# Interface mutations in a minibinder against *Macrostomum lignano* cytidine deaminase

## The starting design

The starting design is an 89-residue helical minibinder that meets its target, cytidine deaminase from *Macrostomum lignano*, through helices 3 and 4.

Target sequence: MQQQGNAISESQLEALVAACVKAAEFSYSPYSGYRVGAALLTDSPEPVIIPGCNVENCTYPDGCCAEKTAIVKAVSEGHRRFLALAVTIAIQGDDHPRMCGSCRQVVAEFCGDQFPIYLVRYRDRDCQMVRLGDYLPAAFRPSILAQDRSAAD

Starting binder sequence: SRLADAMRERIEGSEVYQYIDLEDFEEFLEALEEVESFEEFEFALAKFLRRQKYAGMLHHDDEELDALEAFLFELHDYGMELAYEVFLQ

Here is the predicted structure of the unmutated complex.
Amino acid sequence: MQQQGNAISESQLEALVAACVKAAEFSYSPYSGYRVGAALLTDSPEPVIIPGCNVENCTYPDGCCAEKTAIVKAVSEGHRRFLALAVTIAIQGDDHPRMCGSCRQVVAEFCGDQFPIYLVRYRDRDCQMVRLGDYLPAAFRPSILAQDRSAAD
Amino acid sequence: SRLADAMRERIEGSEVYQYIDLEDFEEFLEALEEVESFEEFEFALAKFLRRQKYAGMLHHDDEELDALEAFLFELHDYGMELAYEVFLQ
């Protein structure tokens, strides 16, 4: 399976989910009380996991979702390519989380349509996998911008 | 209060009102009756907005969530302008 949207190994997924769940413990969420964790797996010769948590702010636009925290941290550490993202909200319910539109746009800046996102149910770590392209209806992406400014591919 | 009345009107008149958690909304309006400063309003607003965001991520489909989030950003701007006029003018 050479390039099918790049399956990650079961051990990589387990580690990614564990990091995602642990990241929620560091949440700064005094306003909502919702603790959110995310973890990115880098696409590098030595793949690493970059965790992030939500960091709320009294000024709503200045808050940082867990996914954005993980991406900004990864980029600040020199990473530009990623294999997978996991996201969880630390609640005991039966629901898998969704990503808000702004967080999906942040991911779309760096990741293509086949990028896997694992929506993790906190209570039992069950994953629903979605592909970024199917999750972002008509989203603005860098590839779309490049097509608009240069020869179409 | 005028803060609570204005915020109630804006939220109830929105196209996303059916997605708003009513317990959180009532709590928000009650908190607004007690706020005495810009900072107290800012805290109450931040609490309400953040709770709607995460409740929406758990309970709404992608289109509902996108519409809700757009409204939450607009409500933030409206609320901060309102609070500025009430407490800092």

Helix 3 runs past target Cys58, Tyr31, Ser32 and Tyr34 and ends at target Ile89, Ile91 and Arg98. Helix 4 forms salt bridges with target Arg98 and Arg104, passes target Cys100 and Ser102, and covers target Tyr60 and Pro61.

All structures here are models, and every reported effect on binding comes from computation, not experiment. Each step adds mutations to the baseline, the best design up to that point. Mutated positions always belong to the binder.

## Helix 3 along target Tyr31, Cys58 and Tyr60

Step 1 combines Leu49Asp and Arg51Tyr. Leu49 rests on target Tyr60, and Arg51 lies against target Ser32, hydrogen bonding to its backbone. Carrying both, the binder is predicted to attach far less firmly, and the starting design remains the baseline. The variant cannot be placed reliably on the target, so its contacts are unknown. Burying a carboxylate against an aromatic ring could be costly, as could losing the arginine's hydrogen bond.

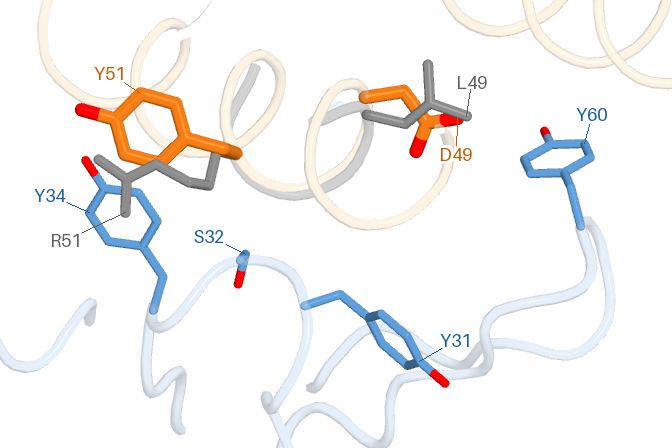
Arg51Tyr and Leu49Asp near target Tyr31, Ser32, Tyr34 and Tyr60, with old side chains in gray, new ones in orange and target residues in blue. Dashes in these pictures mark polar contacts in a single prediction; the text counts only contacts that most of the models share.

Step 2 makes Ala46Gly and Ala55Val. Ala46 sits against target Tyr31 and Cys58, while Ala55 only grazes target Tyr34. With these mutations, computed affinity decreases, and both are dropped. Gly46 leaves Tyr31 and hardly reaches Cys58, and Val55 still only grazes Tyr34. Glycine removes a packed methyl group and tends to destabilize helices, making it the likelier cause.

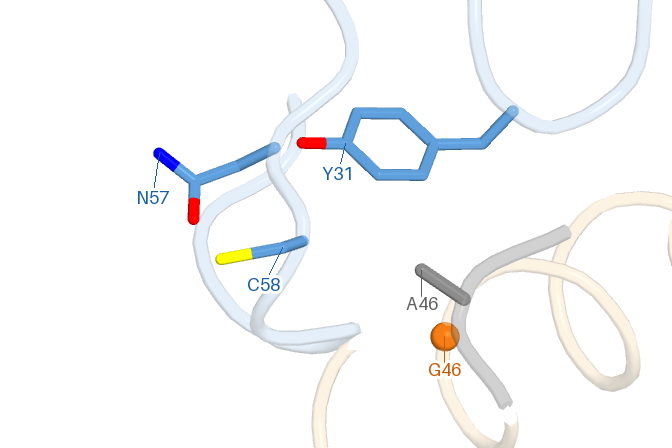
Ala46Gly beside target Tyr31, Asn57 and Cys58.

Step 3 pairs Ala46Asn, at that same site, with Arg50Tyr. Arg50 contacts target Tyr31, Ser32, Glu56 and Tyr60 and hydrogen bonds to the Tyr60 backbone. Should the binder carry this pair, its affinity is expected to rise, and the variant becomes the baseline. Asn46 keeps the alanine's contacts and adds hydrogen bonds to the backbone of target Cys58 and Tyr60. Tyr50 keeps the arginine's packing and bonds to the backbone of target Asn57, Tyr60 and Gly63. Both seem to satisfy exposed main-chain groups without sacrificing packing, although their shares cannot be separated.

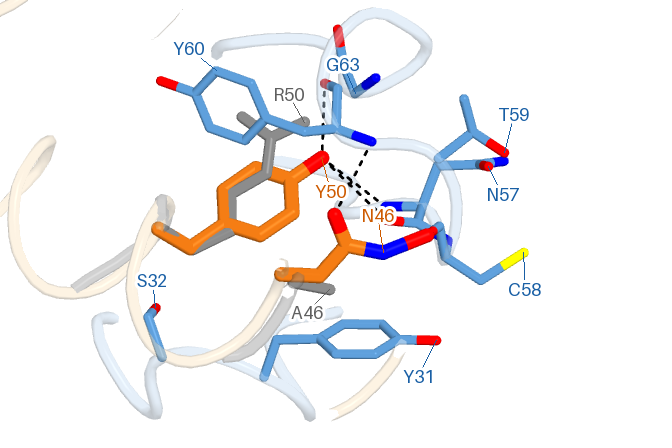
Arg50Tyr and Ala46Asn among target Tyr31, Ser32, Asn57, Cys58, Thr59, Tyr60 and Gly63.

Step 4 introduces Glu42Ser and Leu49Phe. Glu42 now only brushes target Cys58 and Thr59, and Leu49 lies on target Tyr60. This variant is modelled to bind less tightly than the baseline and is set aside. Ser42 gains a hydrogen bond to the Cys58 backbone and Phe49 still meets Tyr60, but binder His76 shifts from Tyr60 to target Thr59. The larger phenylalanine may crowd its neighbors around Tyr60.

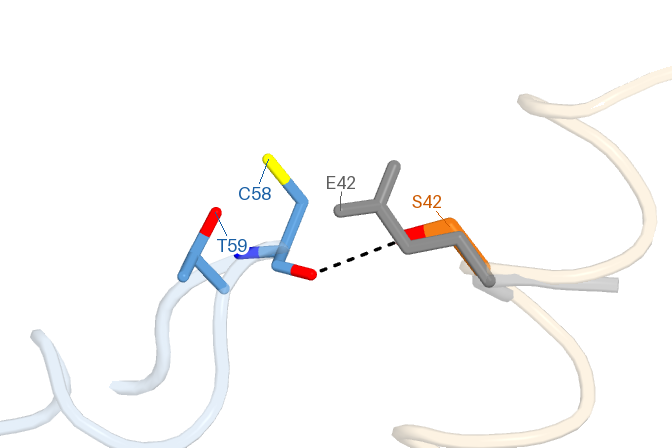
Glu42Ser next to target Cys58 and Thr59.

## Both helices around target Tyr60 and Pro61

Step 5 tests Glu42Arg with His76Tyr. Glu42 is marginal to the interface, whereas His76 contacts target Tyr60 and Pro61. Carrying these mutations, the binder is predicted to attach more firmly, and both enter the baseline. Arg42 lies against target Cys58, and Tyr76 covers Thr59 as well as Tyr60 and Pro61. Broader coverage of this stretch plausibly outweighs the loss of the hydrogen bond from binder Asn46 to the Tyr60 backbone.

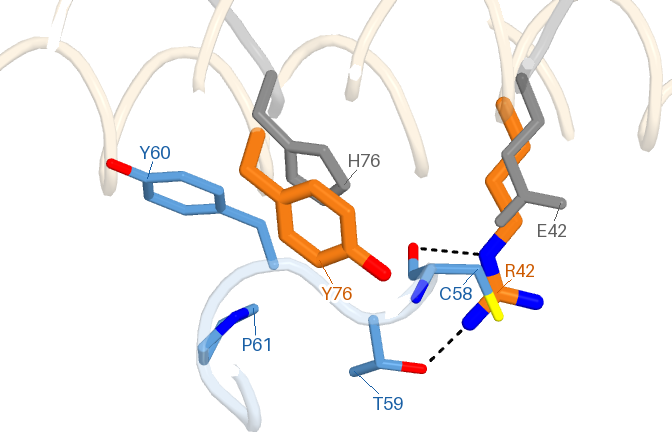
His76Tyr and Glu42Arg around target Cys58, Thr59, Tyr60 and Pro61.

Step 6 makes Lys53Phe and Ala67Gly. Lys53 skims target Tyr60 and Cys100, and Ala67 has no lasting contact. With this pair, affinity for the target will probably decrease by the model's estimate, so neither is kept. Phe53 settles on Cys100, and binder Met57 gains contact with target Met99. These additions do not explain the loss, which may instead reflect a glycine weakening helix 4.

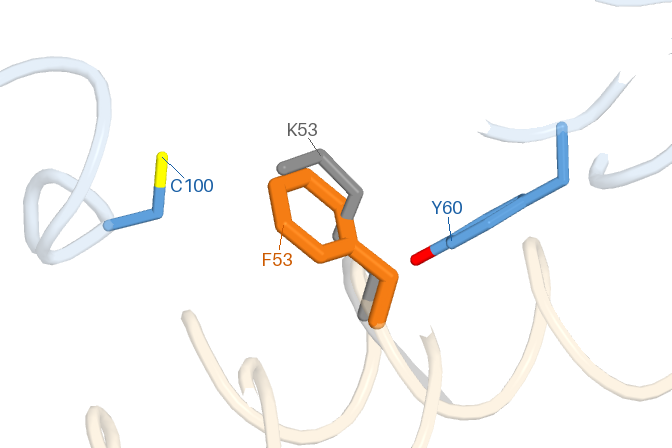
Lys53Phe with target Tyr60 and Cys100.

Step 7 combines Arg51Leu and Tyr76Arg. Arg51 hydrogen bonds to the backbone of target Ser32, and Tyr76 spans target Thr59 to Pro61. Should the binder carry both, its predicted affinity falls, and the baseline stands. Leu51 still touches Ser32 but its side chain cannot hydrogen bond, and Arg76 retains only Pro61. Either loss could matter; a flexible, charged chain probably covers Tyr60 less well than a ring does.

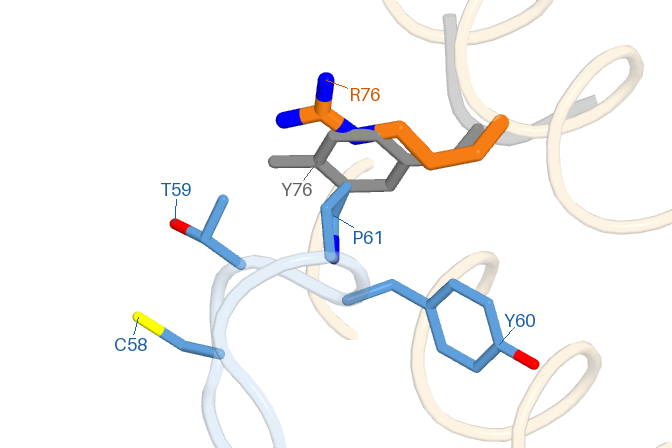
Tyr76Arg beside target Cys58, Thr59, Tyr60 and Pro61.

## Polar contacts of helices 3 and 4

Step 8 brings together Asp62His, Glu63Leu and Glu69Val. Asp62 forms salt bridges with target Arg98 and Arg104 and touches target Tyr135, while Glu63 has no steady partner. Glu69 lies on target Cys100 and hydrogen bonds to target Gly101 and Ser102. The variant is computed to bind about as tightly as the baseline and is not adopted. His62 keeps only Tyr135, Leu63 stays free, and Val69 scarcely reaches Cys100. New hydrogen bonds, from the binder Leu58 backbone to Arg98 and from binder Asp66 to the Gly101 backbone, may compensate. The lost polar contacts may also be worth little once the cost of displacing water is paid.

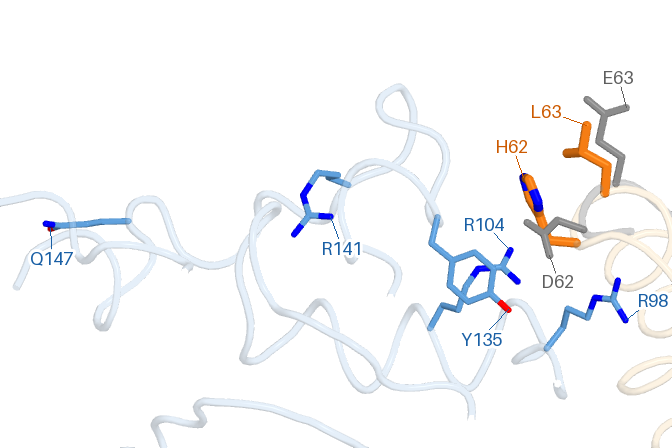
Asp62His and Glu63Leu with target Arg98, Arg104, Tyr135, Arg141 and Gln147.

Step 9 pairs Tyr50Asn with Glu63Lys. Tyr50 packs between target Tyr31, Ser32, Glu56 and Tyr60 and bonds to the backbone of target Asn57 and Tyr60; Glu63 is unengaged. Carrying these, the binder is expected to attach with about equal firmness, leaving the baseline unchanged. Asn50 keeps the packing partners but not the hydrogen bonds, and Lys63 finds no partner. Binder Asn46 regains its bond to the Tyr60 backbone, suggesting that positions 46 and 50 can partly cover for each other.

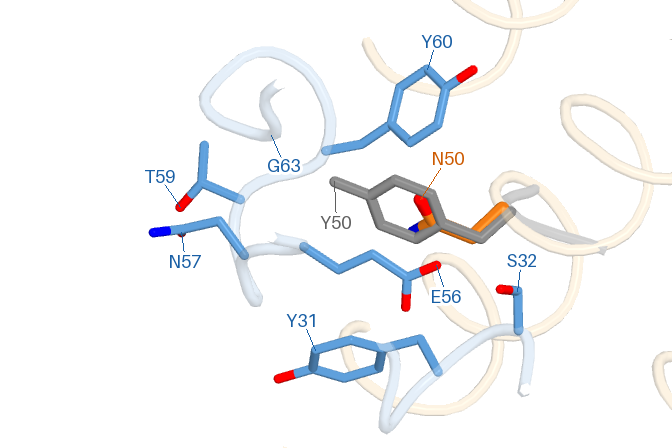
Tyr50Asn among target Tyr31, Ser32, Glu56, Asn57, Thr59, Tyr60 and Gly63.

Step 10 makes Asp62Leu and Tyr76His, replacing the salt-bridging aspartate and the ring over target Thr59 to Pro61. With both, computed affinity stays roughly put, and neither is carried forward. Leu62 packs against target Arg98 and Tyr135, while His76 holds Tyr60 and Pro61 but releases Thr59. The salt bridges again look dispensable, although a gain at one position could mask a loss at the other.

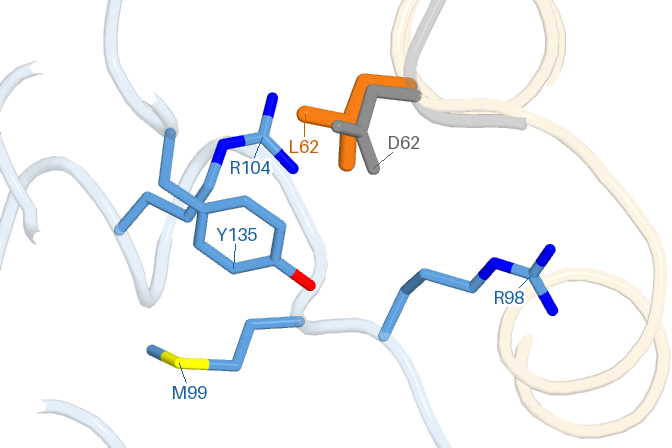
Asp62Leu near target Arg98, Met99, Arg104 and Tyr135.

Step 11 introduces Tyr19Glu and Asn46Arg. Tyr19, in a loop, makes no steady target contact; Asn46 touches target Tyr31 and Cys58 and bonds to the Cys58 backbone. Should the binder carry this pair, its predicted affinity holds about steady, and the baseline is retained. Glu19 remains free, and Arg46 keeps the packing without the hydrogen bond. Binder Tyr50 regains its bond to the backbone of target Gly63, which may help offset this and several contacts lost elsewhere.

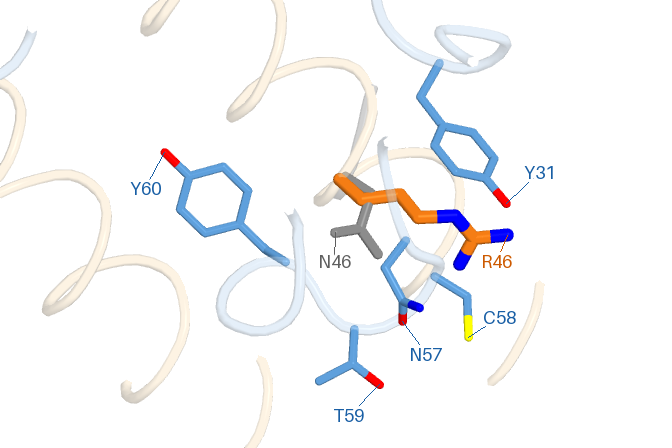
Asn46Arg beside target Tyr31, Asn57, Cys58, Thr59 and Tyr60.

## Helix 4 positions 63, 64 and 70

Step 12 tests Glu63Met and Ala70Ser, where neither original residue has a lasting target contact. This variant is modelled to bind about as tightly as the baseline and is not kept. Neither new side chain engages the target, which is consistent with the unchanged prediction.

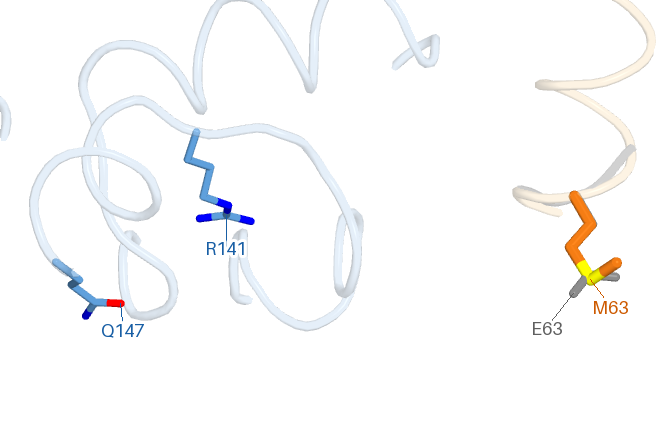
Glu63Met with target Arg141 and Gln147.

Step 13 makes Glu63Pro and Glu64Asp, again replacing residues without steady partners. Carrying them, the binder is predicted to attach with much the same firmness, so the baseline stays. Neither gains a contact. Proline is probably tolerated because it falls near the start of helix 4, where its missing amide hydrogen matters little.

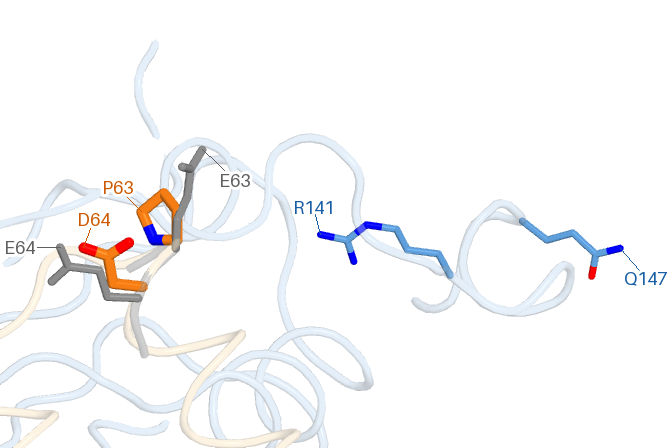
Glu63Pro and Glu64Asp with target Arg141 and Gln147.

## The target surface from Tyr31 to Pro61

Step 14 combines Arg42Asn and Tyr76Phe. Arg42 rests on target Cys58, and Tyr76 covers target Thr59, Tyr60 and Pro61. With these mutations, modelled affinity hardly moves, and they are not adopted. Asn42 trades packing for a hydrogen bond to the Cys58 backbone. Phe76 keeps all of the tyrosine's partners, suggesting that the ring matters more than its hydroxyl.

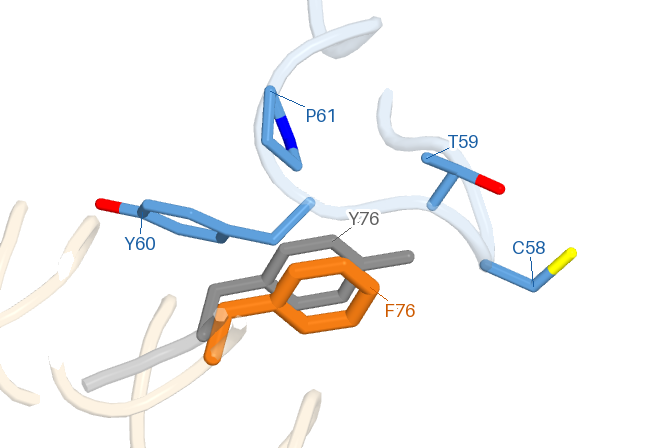
Tyr76Phe beside target Cys58, Thr59, Tyr60 and Pro61.

Step 15 applies Lys47Leu, Tyr50Arg and Tyr54Phe. Lys47 and Tyr50 both lie on target Tyr31, with Tyr50 also reaching target Ser32, Glu56, Asn57 and Tyr60. Binder Tyr54 contacts target Tyr34, Val36 and Asn54. Should the binder carry all three, its affinity is expected to fall sharply, and they are discarded. Leu47 barely reaches Tyr31, and Arg50 leaves it despite keeping the backbone hydrogen bonds. Phe54 leaves Asn54 and picks up target Ser32 and Ile89, while binder Met57 loses Ile89 and its main-chain bond to target Arg98. Helix 3 appears loosened at both sites, but no single mutation can be blamed.

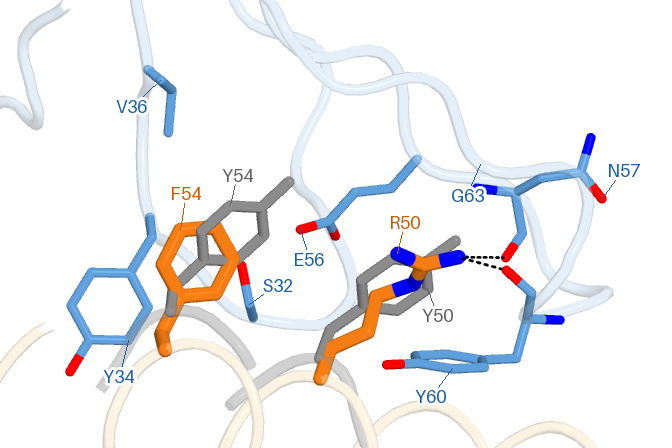
Tyr50Arg and Tyr54Phe among target Ser32, Tyr34, Val36, Glu56, Asn57, Tyr60 and Gly63.

## The flanks near target Tyr31, Tyr34 and Arg98

Step 16 introduces Phe43Trp, Ala55Ile and Asp62Pro. Phe43 lies on target Tyr31, Ala55 grazes target Tyr34, and Asp62 pairs with target Arg98 and Arg104 while touching Tyr135. The variant is computed to bind more tightly than the baseline and replaces it. Trp43 extends to target Pro30, and Ile55 packs against Tyr34, which valine only grazed in step 2. Pro62 gives up the salt bridges but keeps Tyr135. Binder Tyr54 also hydrogen bonds to target Asn54, and the binder Leu58 backbone to Arg98. Added nonpolar contact and a stiffer start to helix 4 are plausible reasons, though neither is isolated.

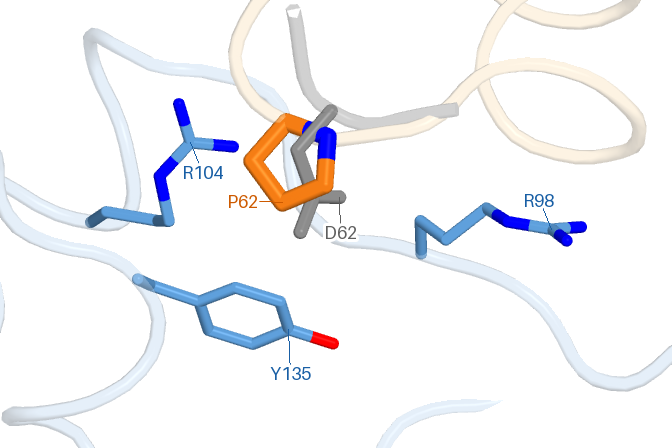
Asp62Pro near target Arg98, Arg104 and Tyr135.

Step 17 pairs Leu49Met with Leu58Glu. Leu49 rests on target Tyr60; Leu58 packs on target Ile89 and Ile91 and bonds through its backbone to target Arg98. Carrying both, the binder is predicted to attach less firmly, and the baseline stands. Met49 keeps Tyr60, although binder Tyr50 loses its bond to that residue's backbone. Glu58 retains Ile91 and the Arg98 bond but loses Ile89. A carboxylate probably suits this hydrophobic patch poorly.

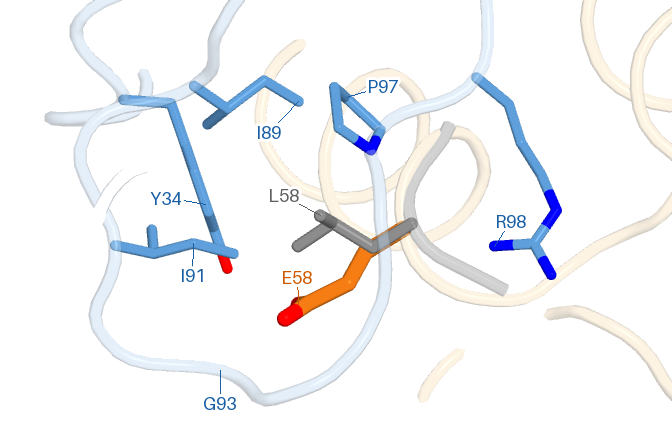
Leu58Glu among target Tyr34, Ile89, Ile91, Gly93, Pro97 and Arg98.

## The final design and the target's preferences

The best design is that of step 16, carrying Glu42Arg, Phe43Trp, Ala46Asn, Arg50Tyr, Ala55Ile, Asp62Pro and His76Tyr. Its interface is modelled with confidence, and it is predicted to bind far more tightly than the starting design.

Final binder sequence: SRLADAMRERIEGSEVYQYIDLEDFEEFLEALEEVESFEEFRWALNKFLYRQKYIGMLHHDPEELDALEAFLFELYDYGMELAYEVFLQ

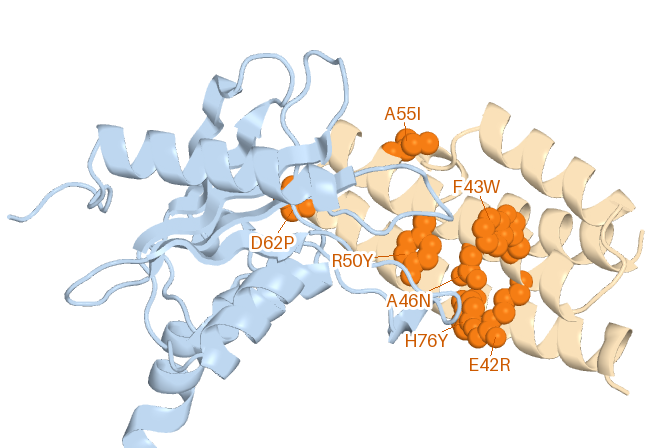
The final complex, with the target in pale blue, the binder in pale orange and side chains that differ from the start as orange spheres.

Because mutations came in groups, preferences at single positions are inferences. The predictions favor broad coverage of target Tyr31 by binder Trp43, Lys47 and Tyr50, and of target Tyr60 by Leu49, Leu72, Phe73 and an aromatic ring at 76. Positions 46 and 50 suit side chains that pack while hydrogen bonding to the target backbone from Asn57 to Tyr60, with arginine or asparagine at 42 alongside. Further along helix 3, the models favor keeping Arg51 at target Ser32 and Tyr54 at target Asn54, with nonpolar Ile55, Met57 and Leu58 against target Tyr34, Ile89 and Ile91.

On helix 4, binder Asp66 and Glu69 supply polar contacts to target Arg104 and Ser102, although Glu69 appears replaceable. Position 62 needs no charge, and position 63 accepts varied side chains. The predictions argue against carboxylates at 49 or 58, glycine within the helices, arginine at 76, and mutations that uncover target Tyr31. Every variant that replaces Leu49 or Arg51 is predicted to bind more weakly, so the models favor leaving both in place.